# Substitutions in a minibinder against a Mytilus coruscus TIR domain-containing protein

The target is a TIR domain-containing protein from Mytilus coruscus.

Target sequence: MRRMYRHYRKLQDETTSYEFDAFVVYSSNDTTLVKDTLVQFLEKDNDFKLCLHQRDFRAGENIVDNIIDAICKSREVVIVITQEYLDSQWGKFEIDMSRMQLHQRNKNMLILIMLEDISYQRMPDSLKHIWQGIICLEIDENLFQLNIIDQNSMFGKRLFESLKT

Starting binder: GDEKKKEKILEVLRQVIIILLAIMAFMDDDDDEEKIIENAKELAEKLAEKNGLDSDEDVEEVLEAVLKIRKKKKQ

A model of the two together, with the target as the first chain:
């Protein structure tokens, strides 16, 4: 009777539908850096729940299925990218995003963390096309060299605010 | 109608972009372009299905929007 309807509403609580606050995407070459900086700052210092492929992906499953699951279960997507990856992979194919002039961030918001200083002129045209629909944070080179993210730094404050509900 | 379908297609395209950026981060080292494109096709098909775009024509529209550059952009 009314008891079943109340249980249904509890299961549909939008604020609890995400298992993770963020799915953090990074190259295996950056594993130690991401763990020592982003994971330390976001999980240990600030209690965000992170999805990480090396920890949370199921071995033996298709990588695309794991990525879809992670994105669906996460409130935000944080991508850690270097300029070399952008120049290499983005040069192989280019996505025409002219039909997606308006961003549509109803469920997942993309946060791009650049490990290097990337000027706007060097950014691929397709990424420039969607730039206004994404938050882009550049890690401070001094923090990067110290392997820490300071809560009081501009980068730390911006990163925390980008993930805070 | 057509407005609902267009909205679903745009949502699928947005998700595909996010996941392609993720694929680029994970598969850059040893993967060639063909494998990246095949993963993008599989992704587009799965996301279209999840968003209620299960006709072949709707999936092809998503694939065409995502993949038209695979023929052009070779270094």
């Amino acid at each position: 009777m009314r008891r079943m309807y109340r249980h249904y509403r509890k299961l549909q609580d939008e604020t609890t539908s995400y298992e993770f606050d963020a799915f953090v995407v990074y190259s295996s070459n950056d594993t130690t850096l991401v763990k020592d900086t982003l994971v330390q700052f976001l999980e240990k210092d600030n209690d965000f729940k992170l999805c990480l492929h090396q920890r949370d992906f199921r071995a033996g499953e298709n990588i695309v299925d794991n990525i879809i699951d992670a994105i669906c279960k996460s409130r935000e997507v944080v991508i850690v990218i270097t300029q070399e990856y952008l120049d290499s992979q983005w040069g192989k194919f280019e996505i025409d995003m002219s039909r997606m002039q308006l961003h549509q961030r109803n469920k997942n918001m993309l946060i791009l963390i650049m490990l290097e200083d990337i000027s706007y002129q060097r950014m691929p045209d397709s990424l420039k096309h969607i730039w206004q629909g994404i938050i882009c944070l550049e890690i401070d080179e001094n923090l990067f060299q110290l392997n820490i993210i300071d809560q009081n730094s501009m980068f730390g404050k911006r990163l925390f605010e980008s993930l805070k509900t | 109608g057509d407005e609902k379908k267009k909205e679903k297609i745009l949502e699928v395209l947005r998700q595909v972009i996010i996941i392609l950026l993720a694929i680029m981060a994970f598969m850059d080292d040893d993967d060639d372009e063909e494998k990246i494109i095949e993963n993008a096709k599989e992704l587009a098909e799965k996301l279209a299905e999840k968003n209620g775009l299960d006709s072949d024509e709707d999936v092809e529209e998503v694939l065409e929007a995502v993949l038209k550059i695979r023929k052009k952009k070779k270094q």

The structures here are computed rather than measured, so every effect on binding is a prediction.

## I18Y and K73R

Ile18, on the binder's first helix, rests against target Val77 and Leu110, while Lys73 in its tail grazes target Glu94. With I18Y and K73R, predicted binding weakens relative to the starting design, which remains the baseline until a candidate beats it. No reliable pose emerges, though tyrosine may be too large and polar for that aliphatic patch.

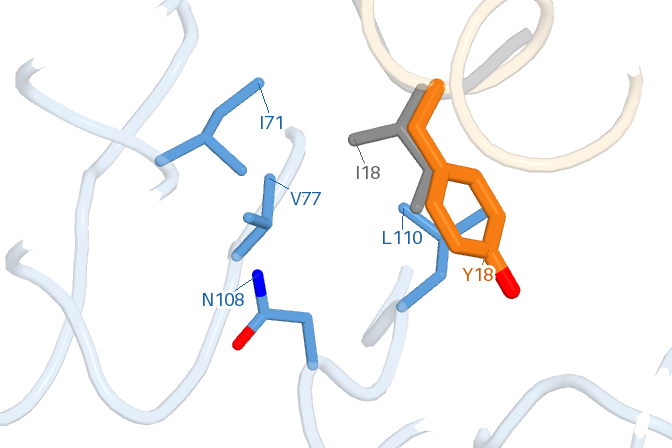
I18Y, with the old side chain in gray, the new in orange, and target Ile71, Val77, Asn108 and Leu110 in blue. Dashes in these pictures mark polar contacts in a single prediction; some don't hold up in repeat predictions, and the text doesn't count them.

## E11Y, I19D, A22F and I36M

Binder Ile19 lies on target Ile67 and Ile71, Ala22 on target Val25 and Ile67, and Ile36 on target Phe93; Glu11 has no steady partner. Under these substitutions, predicted binding is far worse. The candidate cannot be placed with confidence. Burying aspartate between isoleucines is a plausible cost, as is crowding at position 22.

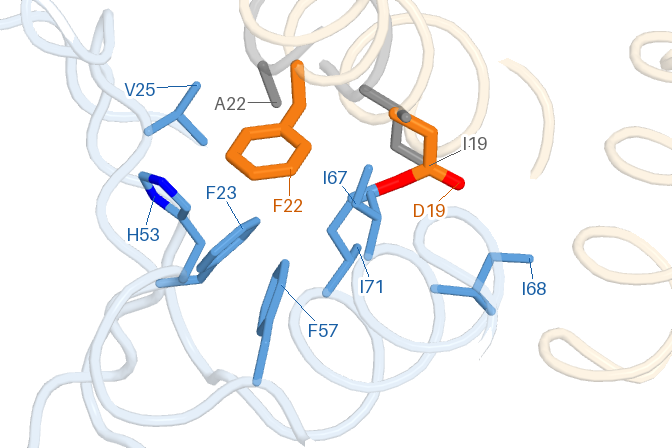
A22F and I19D near target Val25, Ile67 and Ile71.

## F26L and V66A

Binder Phe26 sits among target Phe23, Val25, His53, Phe57 and Ile67, and Val66, on helix 3, makes no lasting contact. As far as binding goes, the pair is predicted to be beneficial, and it enters the baseline. Leu26 keeps target His53, Phe57 and Ile67, while binder Lys68 loses its salt bridge to target Asp96. Leucine may fit more comfortably, but the contacts alone do not explain the gain.

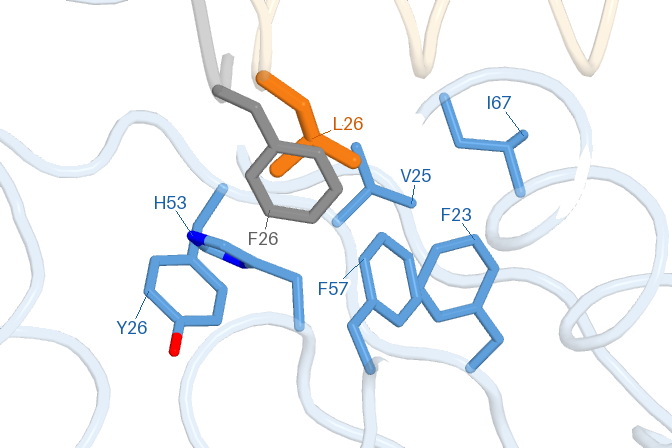
F26L among target Phe23, Val25, His53, Phe57 and Ile67.

## I23L, M24D and A25T

Late in helix 1, Ile23 brushes target Val64 and Ile67, Met24 spreads over target Tyr85, Gln89, Trp90, Phe93 and Ile95, and Ala25 meets target Tyr26 and Tyr85. Modelled binding weakens relative to the baseline. The binder shifts, and although Leu23 and Thr25 both find packing, Asp24 only skims target Tyr85 and Gln89. A short carboxylate probably cannot cover this largely aromatic surface.

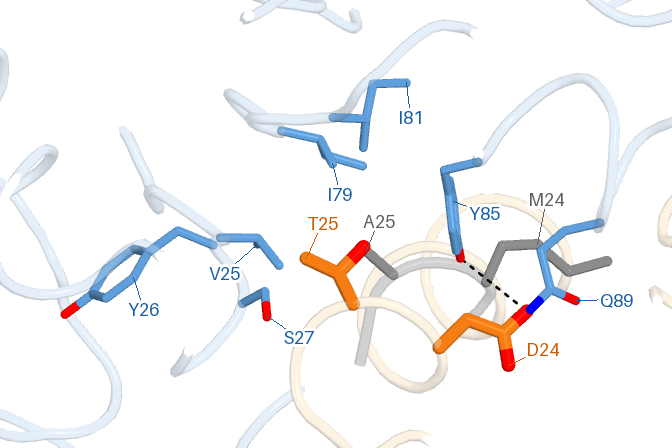
A25T and M24D beside target Val25, Tyr26, Tyr85 and Gln89.

## L21I, A25H, K68H and K72Y

Binder Leu21 contacts target Ile79, Trp90 and Tyr85, and Ala25 target Tyr26 and Tyr85. In the tail, Lys68 and Lys72 make backbone hydrogen bonds with target Asp96 and Lys92, respectively. Under these substitutions, computed binding is worse. His25 adds hydrogen bonds to target Val80 and Tyr85, but both tail bonds go, as does the backbone bond from position 21 to target Tyr85. These losses may outweigh what histidine adds.

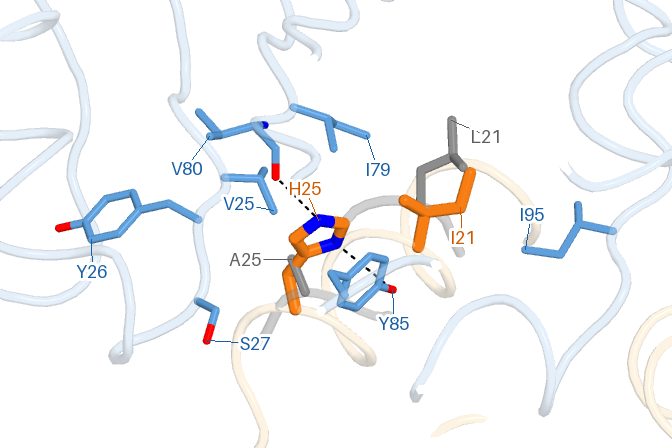
A25H and L21I with target Tyr26, Ile79, Val80 and Tyr85.

## L20Q and M27I

Binder Leu20 lightly touches target Ile95, and the backbone of Met27, in the loop after helix 1, hydrogen-bonds to target Gln89. For binding, the pair is predicted to be severely detrimental. There is no dependable pose to inspect; lost hydrophobicity at 20 or a β-branched residue straining the loop could each contribute.

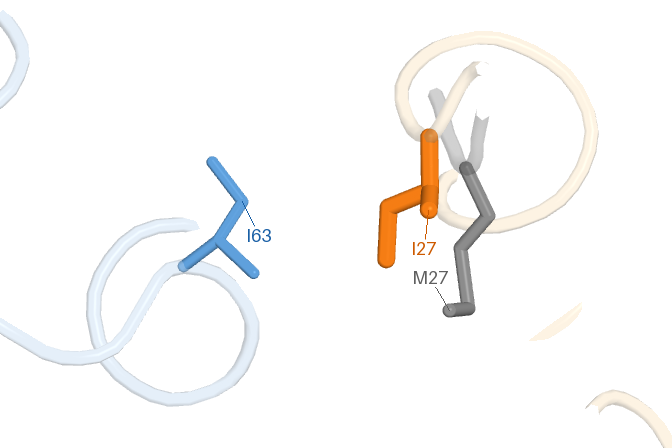
M27I with target Ile63.

## L10Y, I69K and R70Y

Binder Leu10 grazes target Arg99. In the tail, Ile69 leans on target Phe93, and Arg70 pairs backbones with target Glu94. Predicted binding falls far below the baseline. The model finds no convincing placement, so I can only suspect that exchanging isoleucine for lysine, or arginine for a bulky ring, unsettles the tail.

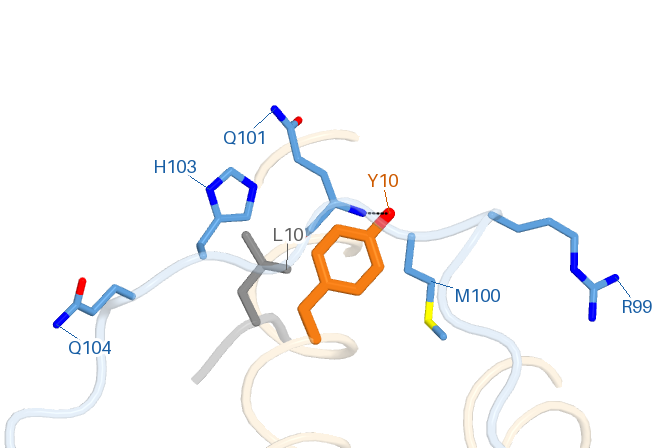
L10Y near target Arg99, Met100, Gln101 and Gln104.

## L10Q, I23L, I69M and R70K

The same binder positions, facing target Arg99, Phe93 and Glu94, now change along with Ile23, which just reaches target Val64 and Ile67. Under this set, predicted binding is better, and all four carry forward.

Gln10 hydrogen-bonds to the backbone of target Arg99, Leu23 settles on target Ile67, and Met69 keeps target Phe93. Lys70 lies along target Lys92 and Phe93 and bonds to the target backbone at Trp90 and Lys92. Flexible polar side chains seem to suit these loops, although no substitution is isolated.

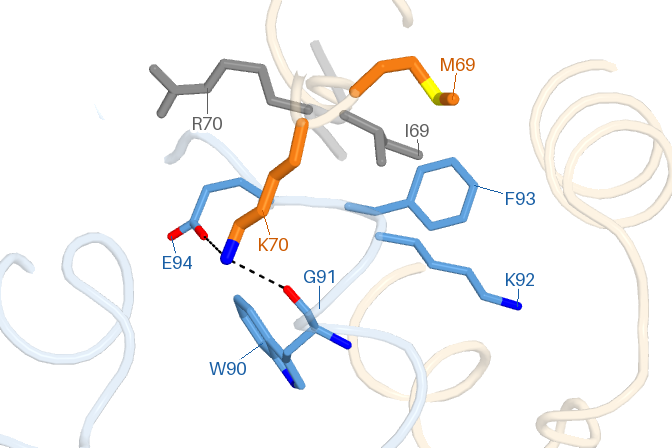
R70K and I69M, with the old binder laid onto the new pose, beside target Trp90, Lys92, Phe93 and Glu94.

## V16A, L20Q and N51Y

Binder Leu20 now sits against target Ile95, whereas Val16 and Asn51 have no steady partners on the target. In binding terms, this candidate is expected to be detrimental. Gln20 still reaches target Ile95, and the other two stay out of contact. An amide is probably a poorer neighbour for isoleucine, though V16A could also loosen the binder's own fold.

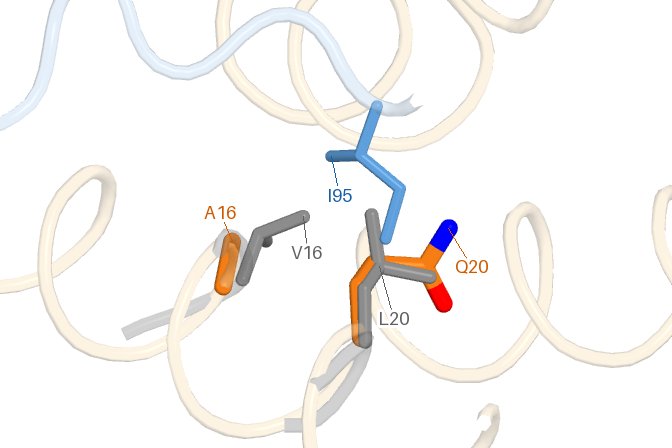
L20Q and V16A with target Ile95.

## I9F, M24K and I36K

Binder Ile9 makes no steady contact, Met24 covers the patch around target Tyr85 and Trp90, and Ile36, on helix 2, meets target Gln89 and Phe93. Computed binding improves, and this candidate becomes the baseline.

Lys24 keeps packing against target Tyr85, Trp90 and Ile95 while adding hydrogen bonds to target Tyr85 and Ser88. Lys36 bonds to the backbone of target Gln89, and Phe9 brushes target Arg99. Unlike aspartate, lysine offers a long aliphatic stem and a donor at its tip, which may be why position 24 accepts it.

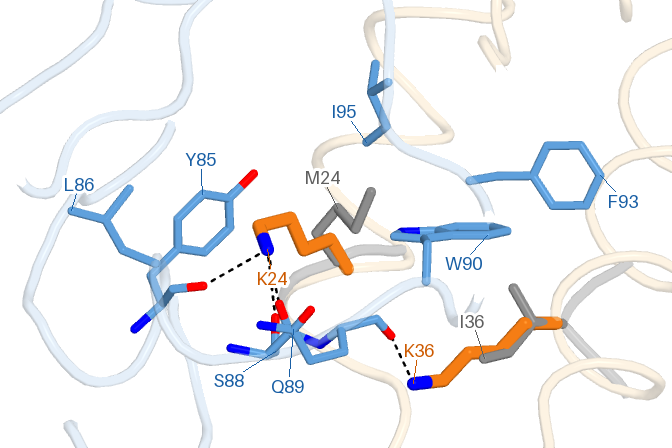
M24K and I36K among target Tyr85, Ser88, Gln89 and Trp90.

## L13F, I17L and L21F

Along helix 1, Leu13 touches target Arg99, Ile17 target Met97 and Met100, and Leu21 target Ile79, Ile95 and Met97. Under these substitutions, modelled binding is much worse. Yet most contacts survive, Phe13 adds target Met100, and Phe21 reaches target Leu127. The contacts do not account for the drop; strain from the larger rings is one possibility.

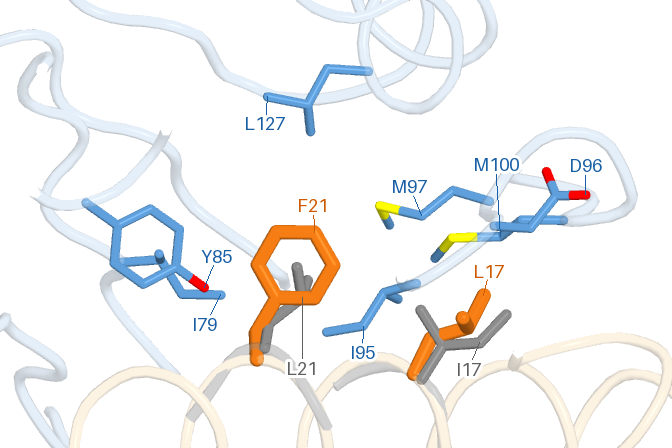
L21F and I17L with target Ile79, Met97, Met100 and Leu127.

## A22I and M69E

Binder Ala22 faces target Val25 and Ile67, and Met69 rests on target Phe93. As far as predicted binding goes, the pair is roughly neutral, and neither is kept. Ile22 also reaches target Phe23, Ile71 and Val77, and Glu69 forms a salt bridge with target Lys92. However, binder Ile18 leaves target Val77 and Ile19 leaves target Ile68, so gains and losses may cancel.

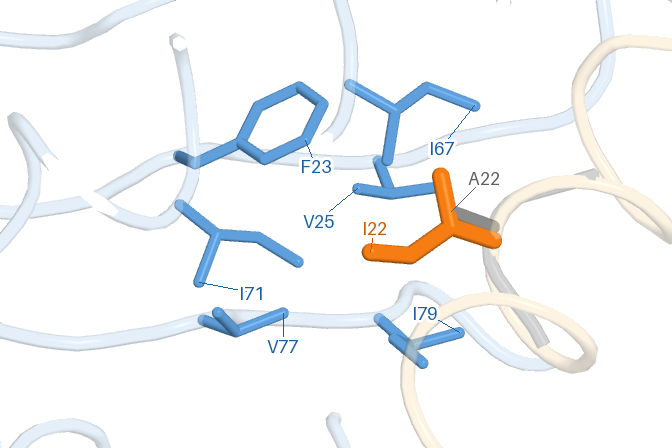
A22I among target Phe23, Val25, Ile67, Ile71 and Val77.

## K24Y, A25S, E42M and K70Y

Binder Lys24 and Lys70 both hydrogen-bond to the target backbone, and Ala25 meets target Tyr26 and Tyr85. Binder Glu42 bonds to target Asn62, close to the like charge of target Asp65. Predicted binding weakens sharply against the baseline. No trustworthy pose results, but rigid tyrosines probably cannot reproduce the lysines' bonds.

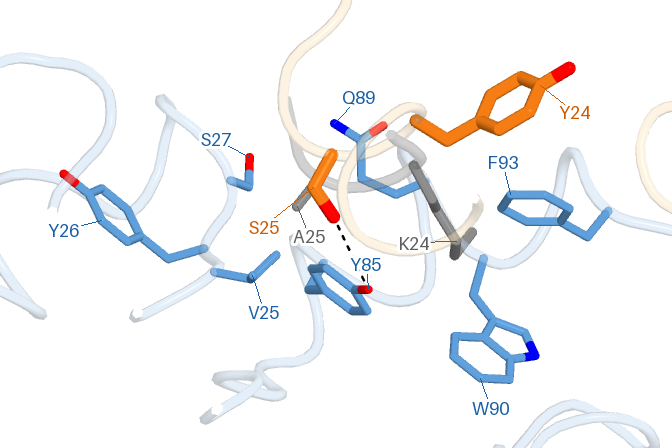
K24Y and A25S near target Tyr26, Tyr85, Trp90 and Phe93.

## F9E, E11D, L26F and A66N

Binder Phe9 skims target Arg99, Glu11 touches target Lys107, Leu26 sits on target His53, Phe57 and Ile67, and Ala66 pairs backbones with target Asp96. Under this set, computed binding is far worse. Glu9 and Asp11 hold no contacts, Asn66 adds target Met100, and the restored Phe26 touches more of its pocket. Together with the F26L candidate, this suggests leucine fits better despite touching less, though neither comparison isolates it.

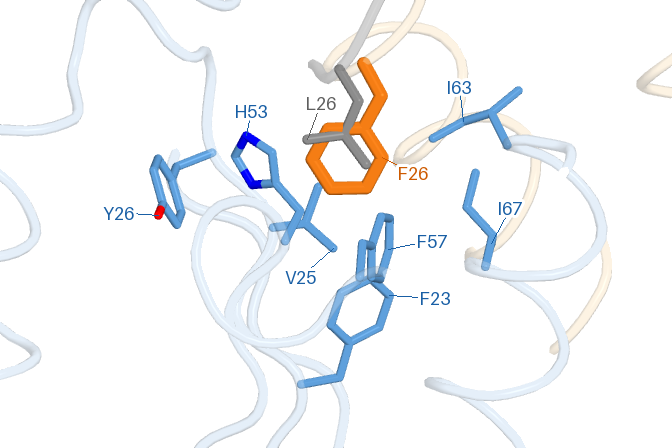
L26F among target Phe23, His53, Phe57, Ile63 and Ile67.

## L20A, E49K and K70M

Binder Leu20 lies on target Trp90 and Ile95, Lys70 bonds to the target backbone at Gly91 and Lys92, and Glu49 has no steady partner. For binding, the set is predicted to be strongly detrimental. The binder moves, Ala20 loses contact, and Met70 only grazes target Phe93. Removing a hydrophobic support and a hydrogen-bond donor together probably releases this part of the target.

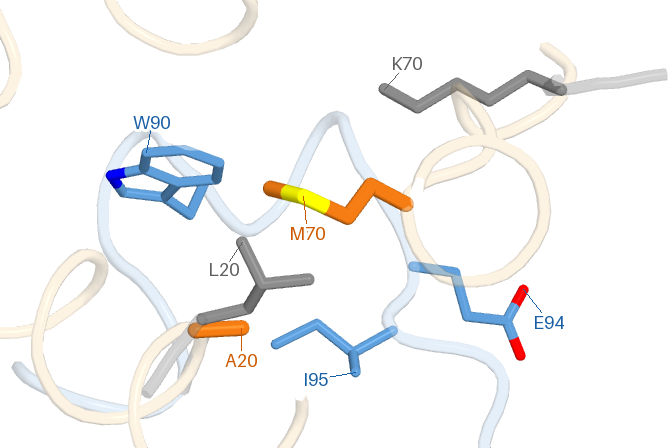
K70M and L20A, with the old binder laid onto the new pose, beside target Trp90, Glu94 and Ile95.

## A25L and L43I

Binder Ala25 touches target Tyr26 and Tyr85, and Leu43, on helix 2, target Val64 and Ile68. Modelled binding improves on the baseline, and both substitutions are kept. Leu25 extends to target Val25 and Ile79, while Ile43 retains only target Val64. Leucine likely fills spare hydrophobic room without the polar groups of threonine, histidine or serine, although I43L may contribute too.

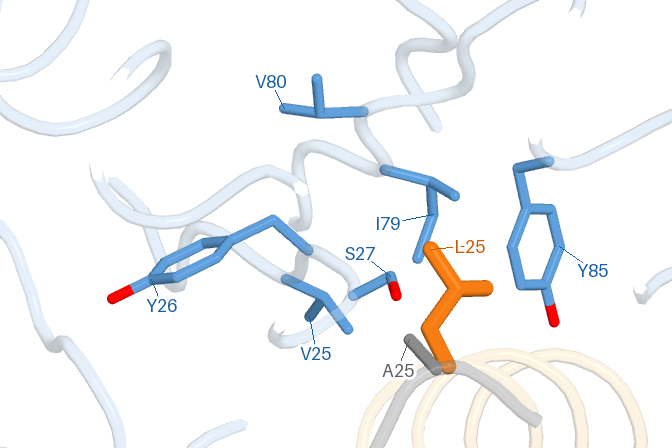
A25L with target Val25, Tyr26, Ile79 and Tyr85.

## I17L and L20Q

Binder Ile17 nestles against target Ile95, Met97 and Met100, and Leu20 against target Phe93 and Ile95. Under this pair, predicted binding is far worse. The pose changes, Leu17 slides to target Arg99 and Met100, and Gln20 holds no steady contact. Both positions give up target Ile95, which may help keep the helix in register.

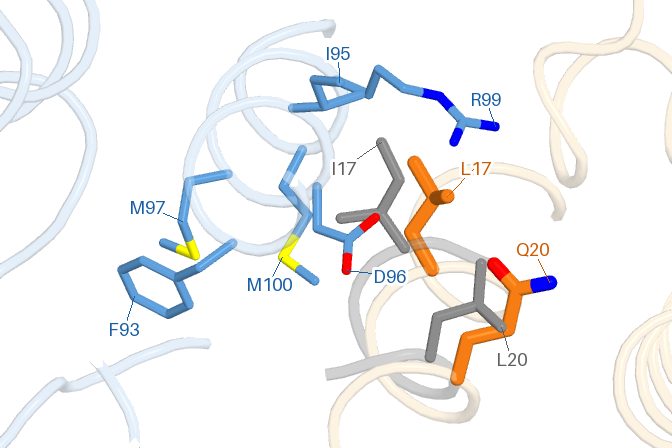
I17L and L20Q near target Phe93, Ile95, Met97 and Met100.

## L20Q, L21A and N39M

Binder Leu20 covers target Phe93 and Ile95, Leu21 target Trp90, Ile95 and Met97, and Asn39 target Val64. As far as binding goes, these substitutions are expected to be highly detrimental. In a displaced pose, Gln20 merely brushes target Asp96 and Arg99, Ala21 meets target Phe93, and Met39 stays on target Val64. Losing adjacent leucines probably hollows out the hydrophobic centre.

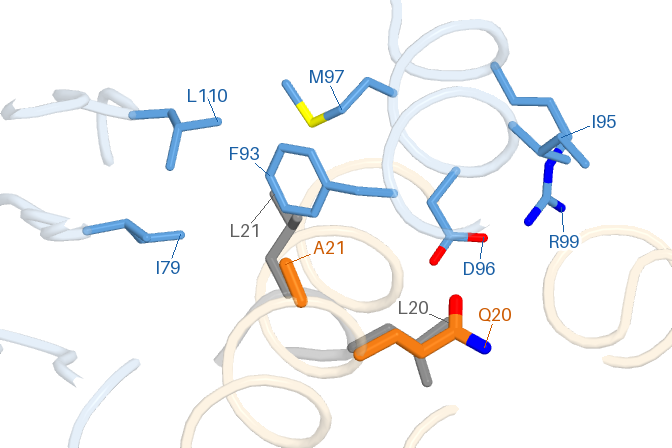
L21A and L20Q with target Phe93, Ile95, Asp96, Met97 and Arg99.

## The resulting design

The best design is the baseline reached with A25L and L43I, and it is predicted to bind far better than the start. It also carries I9F, L10Q, I23L, M24K, F26L, I36K, V66A, I69M and R70K.

Final binder: GDEKKKEKFQEVLRQVIIILLALKLLMDDDDDEEKKIENAKEIAEKLAEKNGLDSDEDVEEVLEAALKMKKKKKQ

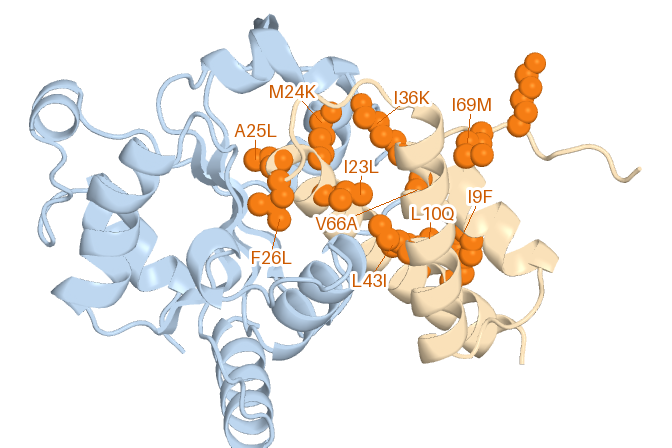
The final complex, with the target in pale blue, the binder in pale orange and side chains that differ from the start as orange spheres.

## What this target wants

The predictions favor an aliphatic first helix as the core of the interface. Binder Ile17, Leu20 and Leu21 cover the target loop around Phe93, Ile95 and Met97. Binder Ile19, Ala22, Leu23 and Leu26 gather around target Ile67, with Ile18 on target Val77 and Leu25 reaching target Ile79 and Tyr85.

At the edges, they favor long, flexible donors that can reach the target backbone, as binder Gln10, Arg14, Lys24 and Lys36 do. Helix 2 adds packing on target Val64 and Ile68 and a salt bridge from Lys46 to target Asp65, while helix 3 pairs Glu61 with target Arg99 and the Ala66 backbone with target Asp96.

They disfavor glutamine or alanine at binder position 20, aspartate at 19 or 24, aromatic rings at 18, 21, 24 or 26, polar residues at 25, and tyrosine or methionine at 70. Because the substitutions come in groups, these preferences are inferences. The most repeated is to keep Leu20, since every candidate that replaces it is predicted to bind more weakly.